# Fitting a minibinder to a Chloroflexota transcriptional repressor

How can a small helical protein grip a surface that mixes positively charged arginines, small hydroxyl groups and aromatic rings? Each calls for different chemistry, and polar partners must compete with water. The target here is a transcriptional repressor from Chloroflexota, possibly just one domain of it, and the binder has 79 residues.

Target: MSEPSTMQRAAAALQTHGYRITPQRTMILEAVFETDAHITADGLFEQVKKRYPHISFSTVYRTLELLRDSGIVTQTDLGGGRWQYHPVDKAHHHHLICQGCGTVVTAPEVLLSGVQRELSETYGFDALMTHYAIFGRCRNCR

Starting binder: SYLAQTERLGELLEERAGGNEVLLNLIEEVEDSVDFLRKHPISLEARRRDAEAVFGNVRVELDAAGISADEILAEARAA

A model of the two together, with the target as the first chain:
Amino acid sequence: MSEPSTMQRAAAALQTHGYRITPQRTMILEAVFETDAHITADGLFEQVKKRYPHISFSTVYRTLELLRDSGIVTQTDLGGGRWQYHPVDKAHHHHLICQGCGTVVTAPEVLLSGVQRELSETYGFDALMTHYAIFGRCRNCR
Amino acid sequence: SYLAQTERLGELLEERAGGNEVLLNLIEEVEDSVDFLRKHPISLEARRRDAEAVFGNVRVELDAAGISADEILAEARAA
Repeated sequence: MSEPSTMQRAAAALQTHGYRITPQRTMILEAVFETDAHITADGLFEQVKKRYPHISFSTVYRTLELLRDSGIVTQTDLGGGRWQYHPVDKAHHHHLICQGCGTVVTAPEVLLSGVQRELSETYGFDALMTHYAIFGRCRNCR
Repeated sequence: SYLAQTERLGELLEERAGGNEVLLNLIEEVEDSVDFLRKHPISLEARRRDAEAVFGNVRVELDAAGISADEILAEARAA
């Protein structure tokens, strides 16, 4: 039995939240799930516009908001007004963000497991630590 | 204003919708643009480009569906 594609599951989630799956939204969903890379609204817009010249930025931006609000993608603030989106099923890593040069390093989810354990044991707080942006300065900027 | 034109476009499409899937899809797209234009203080040029994209898509989709776009788009632009 074949499983629904990630795009099909995303479309179903939007419909469950009362949104129409318009042709434009289908094109945007296809573009979001064609890559394993982090996606910005501007980058996604330029990608979709190559195929569909009449796509508006507002439609792209709004669709990403709907996916975020429906729990399909996560939104990560990279600082400086840079927002990235990542499908939730692939958002099990952290970002180390250099404030000096803007370099972004992907770190494994387990990086913060000790912090998560201490929050639970010492503060009785079960933290959700699957996808964090950690700001600092890299070895070249420190 | 481009916001007023886009709002008027939505009204004109809603008047004609009657359950037509093409029109319902376009209404949702126009509503996305209206919502974006209201919330985001972007440059006049960026607003123009977004409105032109929305109007262009409405024309393409209405033409493909055999629905005359000329009056709808002209009336919306007069707002």

Every structure and outcome here is a computer prediction, with no binding measurements behind it.

The binder's second helix runs from the target's loop residue Arg20, past Arg25, to Phe57 and Tyr61. Its third helix meets target Ser56 through Ser58. Each candidate makes two replacements in the best design so far and is compared with it. Replaced residues belong to the binder, and the partners they touch belong to the target.

## 1. Positions 29 and 57

What follows from changing glutamate 29 to threonine and asparagine 57 to serine? Glu29 rests against target Gln24, while Asn57 only grazes Gln24 and His54.

Result: Predicted affinity increases, and both replacements are carried forward. Thr29 makes little contact, but Ser57 settles against target Tyr52. Binder Glu61 gains a hydrogen bond to Tyr52, and binder Asp32 reaches Thr59. The smaller side chains may allow a closer fit, though neither can be credited alone.

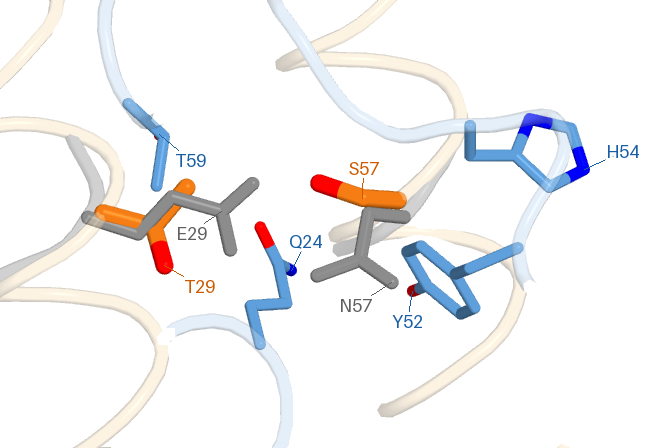
Asparagine 57 to serine and glutamate 29 to threonine near target Gln24, Tyr52, His54 and Thr59, with old side chains gray, new ones orange and target residues blue. Here and below, any dashes link polar atoms that lie close in one sampled model; the text counts only contacts that most of the models share.

## 2. Positions 21 and 56

What about glutamate 21 to tryptophan with glycine 56 to glutamine? Glu21 forms a salt bridge with target Arg20, and Gly56 brushes His54.

Result: The candidate is predicted to bind more weakly. Trp21 hardly reaches Arg20. Gln56 lies against His54, but binder Val60 loses that contact. The missing charge pair and crowding at His54 could both contribute.

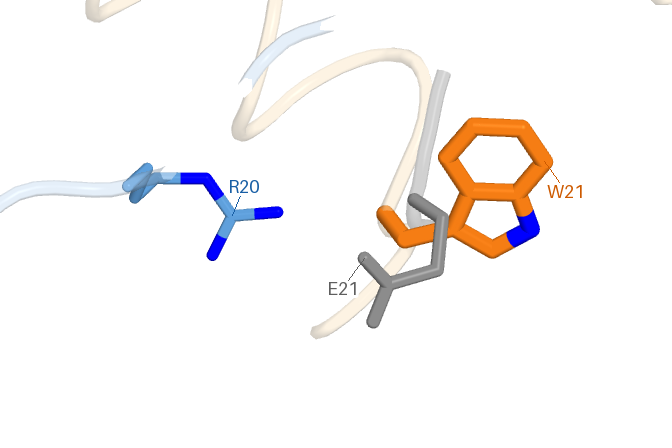
Glutamate 21 to tryptophan beside target Arg20.

## 3. Positions 24 and 32

How does the binder respond to leucine 24 to tyrosine and aspartate 32 to alanine? Leu24 leans on target Arg20. Asp32 pairs with Arg25 and touches Thr59 and Arg62.

Result: Predicted affinity decreases sharply. Tyr24 only skims Arg20, and Ala32 retains just Arg62. Removing an acid from between two arginines is a plausible cause, alongside the poorer packing.

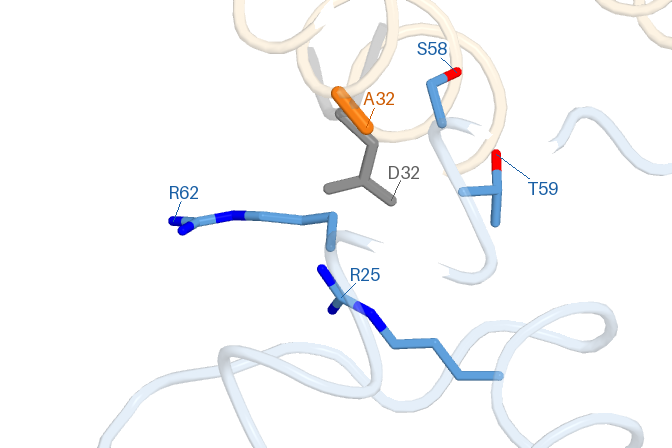
Aspartate 32 to alanine among target Arg25, Ser58, Thr59 and Arg62.

## 4. Positions 55 and 57

What happens with phenylalanine 55 to histidine and serine 57 to asparagine? Phe55 has no consistent target partner, and Ser57 sits against Tyr52.

Result: The pair is expected to reduce affinity. Asn57 hydrogen-bonds to target Gln24 and Tyr52 and touches His54, while His55 still has no steady partner. These contacts do not explain the decline; losing phenylalanine may disturb the binder's own packing.

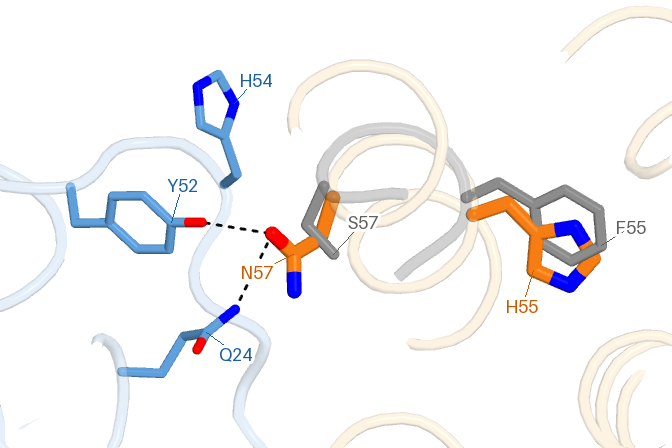
Serine 57 to asparagine and phenylalanine 55 to histidine, with target Gln24, Tyr52 and His54.

## 5. Positions 56 and 60

What is the effect of glycine 56 to tyrosine and valine 60 to asparagine? Gly56 grazes target His54, and Val60 rests on it.

Result: Weaker binding is predicted. Tyr56 takes up contact with His54 as Asn60 largely loses it. Binder Ser57 trades its packing on Tyr52 for a hydrogen bond to Gln24, suggesting that the bulky ring shifts the helix.

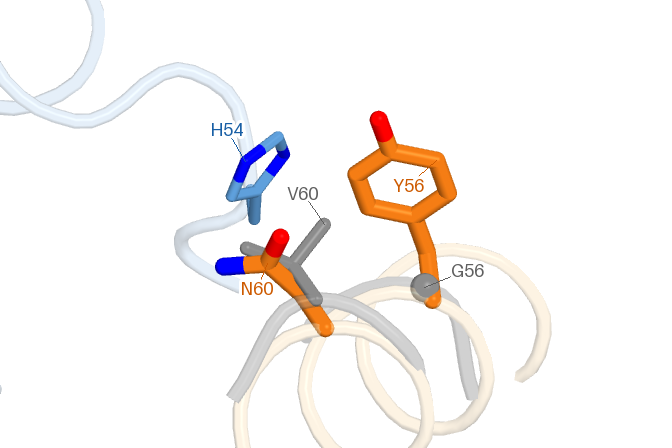
Glycine 56 to tyrosine and valine 60 to asparagine at target His54.

## 6. Positions 50 and 53

What comes of aspartate 50 to tryptophan with alanine 53 to methionine? Asp50 hydrogen-bonds to the backbone of target Phe57 and Ser58 and to the Ser58 side chain. Ala53 touches Ser56.

Result: Predicted affinity decreases greatly, and no reliable arrangement of the complex emerges. Backbone NH groups at the start of a helix welcome a carboxylate. Tryptophan cannot fill that role, and both replacements may be too bulky.

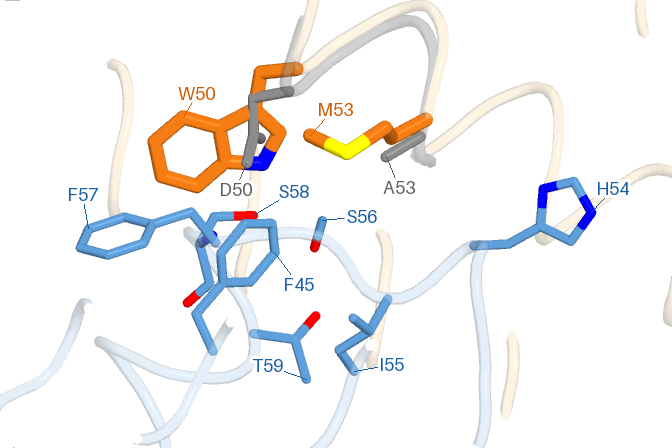
Aspartate 50 to tryptophan and alanine 53 to methionine, overlaid on the earlier design's pose near target Phe45 and His54 through Thr59.

## 7. Positions 50 and 53

How do aspartate 50 to isoleucine and alanine 53 to glutamate fare? The old residues meet target Ser56 through Ser58.

Result: This candidate is predicted to bind more weakly. Ile50 touches Phe57 but makes no hydrogen bonds. Glu53 reaches target Phe45 and bonds to the Phe57 backbone, perhaps standing in for the lost acid only in part.

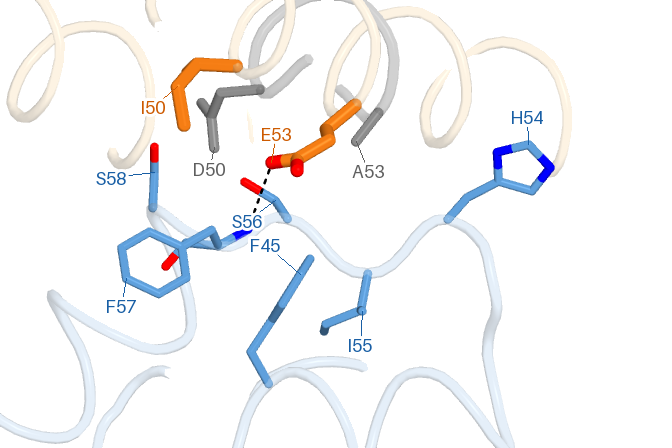
Alanine 53 to glutamate and aspartate 50 to isoleucine near target Phe45 and His54 through Ser58.

## 8. Positions 28 and 50

What do glutamate 28 to aspartate and aspartate 50 to serine do? Glu28 bonds to the target's Arg20 backbone, pairs with Arg25 and touches Thr22. Asp50 bonds to Phe57 and Ser58.

Result: A large drop in affinity is predicted, with the binder's placement uncertain. Shortening both side chains may loosen two separate attachment points at once.

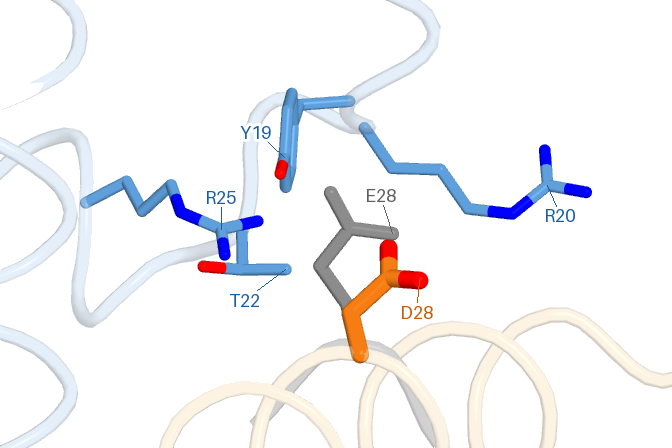
Glutamate 28 to aspartate near target Tyr19, Arg20, Thr22 and Arg25.

## 9. Positions 50 and 61

What results from aspartate 50 to glutamate and glutamate 61 to glutamine? Asp50 bonds to target Phe57 and Ser58, and Glu61 to Tyr52.

Result: Predicted affinity decreases. Both new residues keep those hydrogen bonds, and binder Ser57 adds bonds to Gln24 and Tyr52, so the contacts offer no clear explanation. Neutral glutamine may be a weaker partner for the tyrosine hydroxyl.

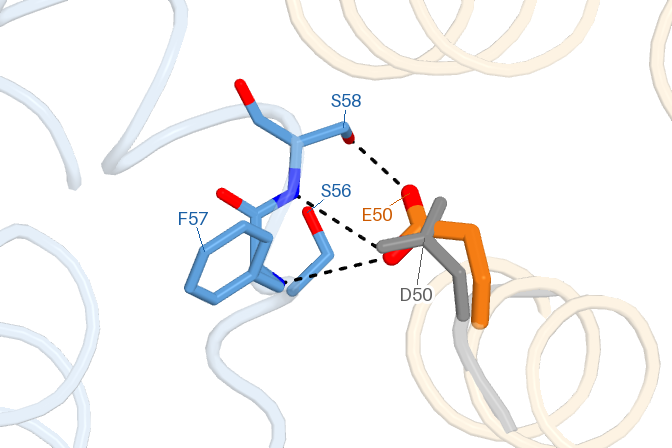
Aspartate 50 to glutamate beside target Ser56, Phe57 and Ser58.

## 10. Positions 25 and 53

What about asparagine 25 to aspartate and alanine 53 to serine? Asn25 hydrogen-bonds to target Arg20 and touches Thr22 and Pro23. Ala53 meets Ser56.

Result: Predicted affinity is essentially unchanged, and neither replacement is kept. Asp25 forms a salt bridge with Arg20, and both residues preserve their packing. The new charge may add little because binder Glu21 already pairs with that arginine.

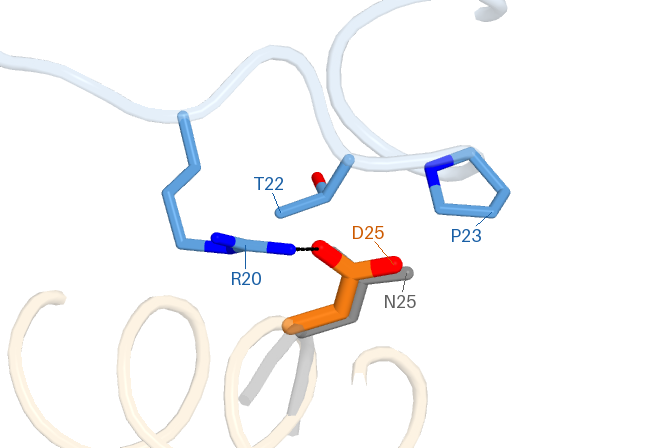
Asparagine 25 to aspartate with target Arg20, Thr22 and Pro23.

## 11. Positions 21 and 50

What happens with glutamate 21 to aspartate and aspartate 50 to serine? Glu21 pairs with target Arg20, and Asp50 bonds to Phe57 and Ser58.

Result: The candidate is predicted to bind far more weakly and cannot be positioned with confidence. Position 21 keeps its charge but loses reach. Ser50, shared with candidate 8, is the likelier suspect.

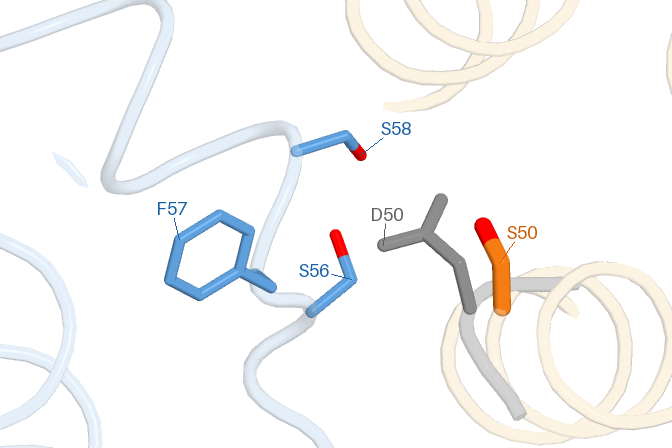
Aspartate 50 to serine beside target Ser56, Phe57 and Ser58.

## 12. Positions 28 and 57

How do glutamate 28 to aspartate and serine 57 to asparagine combine? Glu28 spans target Arg20, Thr22 and Arg25, while Ser57 touches Tyr52.

Result: They are expected to reduce affinity substantially. Asp28 pairs with Arg20, giving up Arg25 and the backbone bond. Asn57 bonds to Gln24 and leaves Tyr52. The shorter acid may carry the cost of shedding water without glutamate's reach.

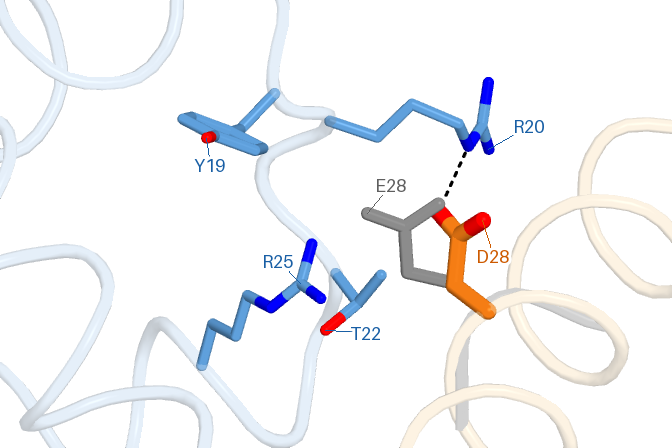
Glutamate 28 to aspartate among target Tyr19, Arg20, Thr22 and Arg25.

## 13. Positions 50 and 56

What follows from aspartate 50 to serine with glycine 56 to alanine? Asp50 bonds to target Phe57 and Ser58, and Gly56 brushes His54.

Result: Predicted affinity decreases steeply. Ala56 meets His54, but Ser50 scarcely reaches Ser58 and loses the hydrogen bonds. Large predicted losses with three different accompanying replacements suggest that serine is too short and lacks the charge needed here.

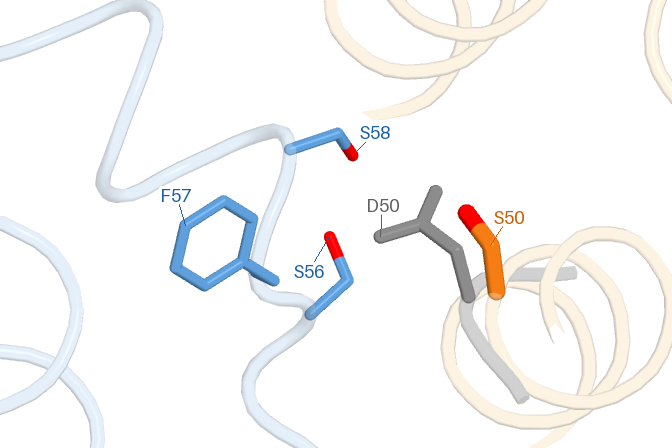
Aspartate 50 to serine near target Ser56, Phe57 and Ser58.

## 14. Positions 28 and 50

What is the effect of glutamate 28 to valine and aspartate 50 to glutamate? Glu28 bonds to target Arg20 and Arg25, and Asp50 to Phe57 and Ser58.

Result: The pair is expected to enhance affinity, and both replacements are carried forward. Val28 gives up the polar bonds but still lies against Arg20 and Thr22, while Glu50 keeps its hydrogen bonds. Valine may cover this patch at a lower cost in displaced water. Glu50 also appears in candidate 9, where predicted affinity falls, so its effect may depend on the accompanying replacement.

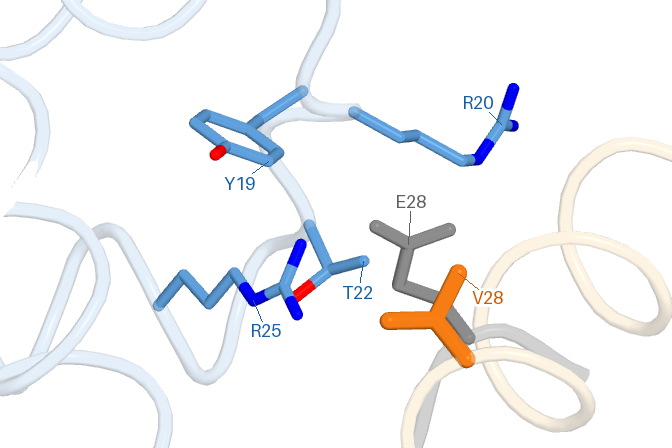
Glutamate 28 to valine near target Tyr19, Arg20, Thr22 and Arg25.

## 15. Positions 36 and 56

How does the binder respond to phenylalanine 36 to leucine and glycine 56 to alanine? Phe36 lies against target Phe57, Ser58 and Tyr61, and Gly56 grazes His54.

Result: Much weaker binding is predicted. Leu36 loses Phe57, and Ala56 adds no real contact. Leucine probably covers the two target rings less well than a flat aromatic side chain, though Ala56 may share the blame.

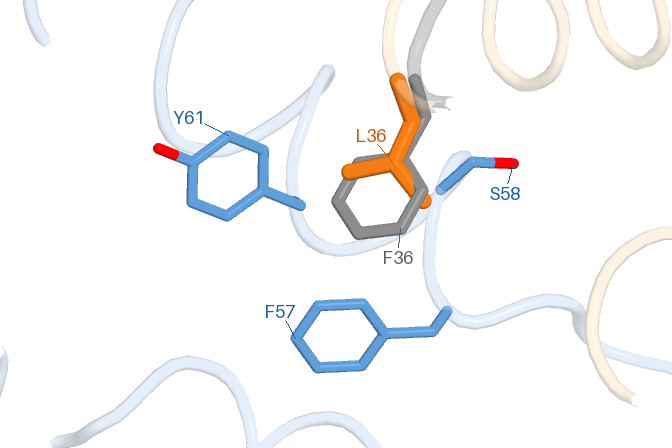
Phenylalanine 36 to leucine against target Phe57, Ser58 and Tyr61.

## 16. Positions 36 and 60

What comes of phenylalanine 36 to glutamine and valine 60 to leucine? Phe36 covers target Phe57, Ser58 and Tyr61, and Val60 touches His54.

Result: Predicted affinity decreases greatly, and the binder finds no dependable position. A polar amide is probably a poor match for the aromatic patch. The share of Leu60 cannot be separated.

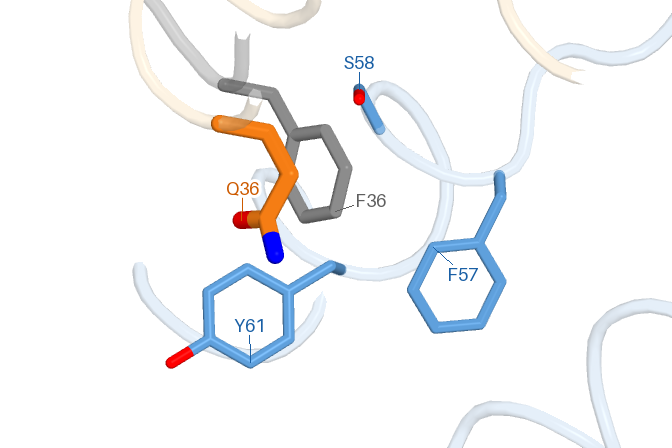
Phenylalanine 36 to glutamine near target Phe57, Ser58 and Tyr61.

## 17. Positions 28 and 60

What do valine 28 to glutamine and valine 60 to asparagine do? Val28 rests on target Arg20 and Thr22, and Val60 on His54.

Result: The candidate is predicted to bind more weakly. Gln28 bonds to the backbone of target Gly18 and Arg20 and touches Tyr19, but leaves Thr22. Asn60 stays on His54, and binder Asn25 loses Pro23. The added hydrogen bonds may not repay the lost nonpolar packing.

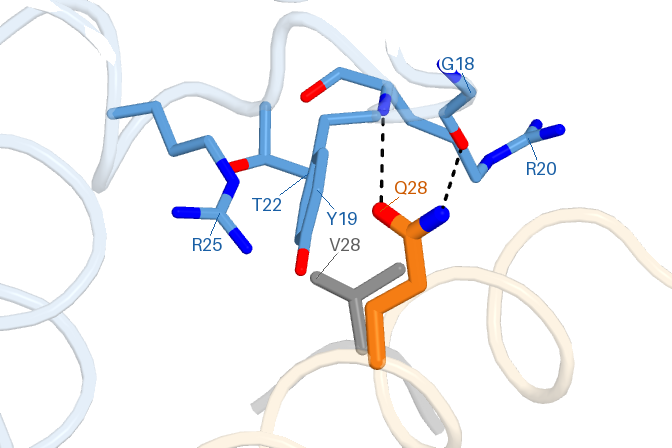
Valine 28 to glutamine among target Gly18, Tyr19, Arg20, Thr22 and Arg25.

## 18. Positions 36 and 54

What happens with phenylalanine 36 to tryptophan and valine 54 to leucine? Phe36 meets target Phe57, Ser58 and Tyr61, while Val54 skims Ser56.

Result: These replacements are expected to reduce affinity. Trp36 keeps all three partners, and Leu54 has no lasting target contact. The contacts leave the cause unclear, though either larger side chain might fit less snugly.

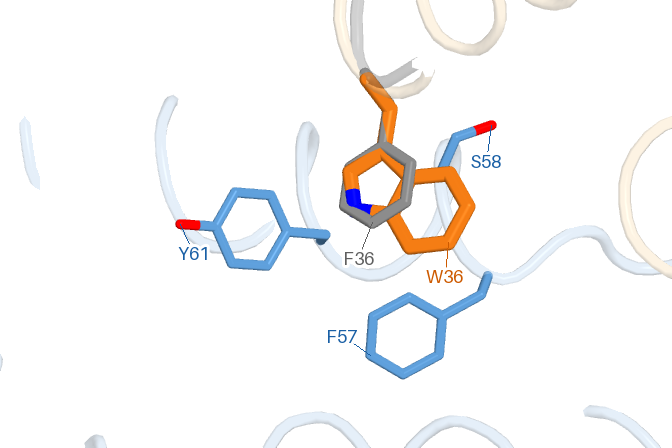
Phenylalanine 36 to tryptophan against target Phe57, Ser58 and Tyr61.

## What this target wants

Candidate 14 is the best overall, carrying Val28, Thr29, Glu50 and Ser57. Its interface is modelled with confidence, and it is predicted to bind far more tightly than the starting binder.

Final binder: SYLAQTERLGELLEERAGGNEVLLNLIVTVEDSVDFLRKHPISLEARRREAEAVFGSVRVELDAAGISADEILAEARAA

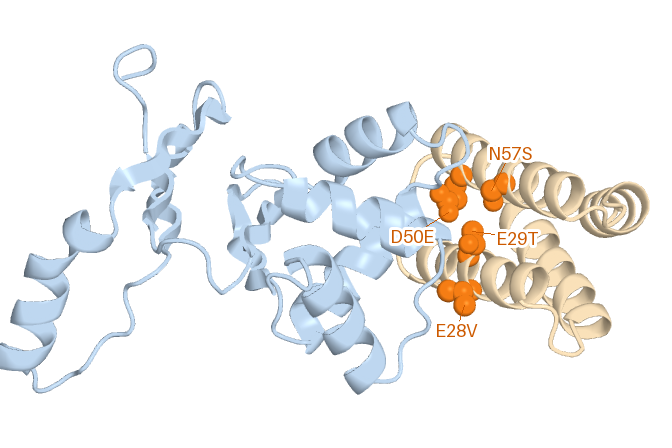
The whole final complex, with the target pale blue, the binder pale orange and side chains that differ from the start as orange spheres.

The predictions favor a carboxylate at binder position 50, facing the backbone of target Phe57 and Ser58, and phenylalanine at 36, against target Phe57 and Tyr61. They also favor acids at 21 and 32 to pair with target Arg20 and Arg25. Around Arg20 and Thr22, the preferred binder residues are Leu24, a compact nonpolar Val28, and asparagine or aspartate at 25. On the third helix, small residues at 53, 56 and 57 accompany Val60 on target His54 and Glu61 on Tyr52.

The predictions argue against serine or hydrophobic residues at 50, aspartate at 28, nonaromatic residues at 36 and added bulk at 56. Because replacements come in pairs, these preferences are inferences, firmest where a pattern recurs. Extra hydrogen bonds alone do not reliably raise predicted affinity.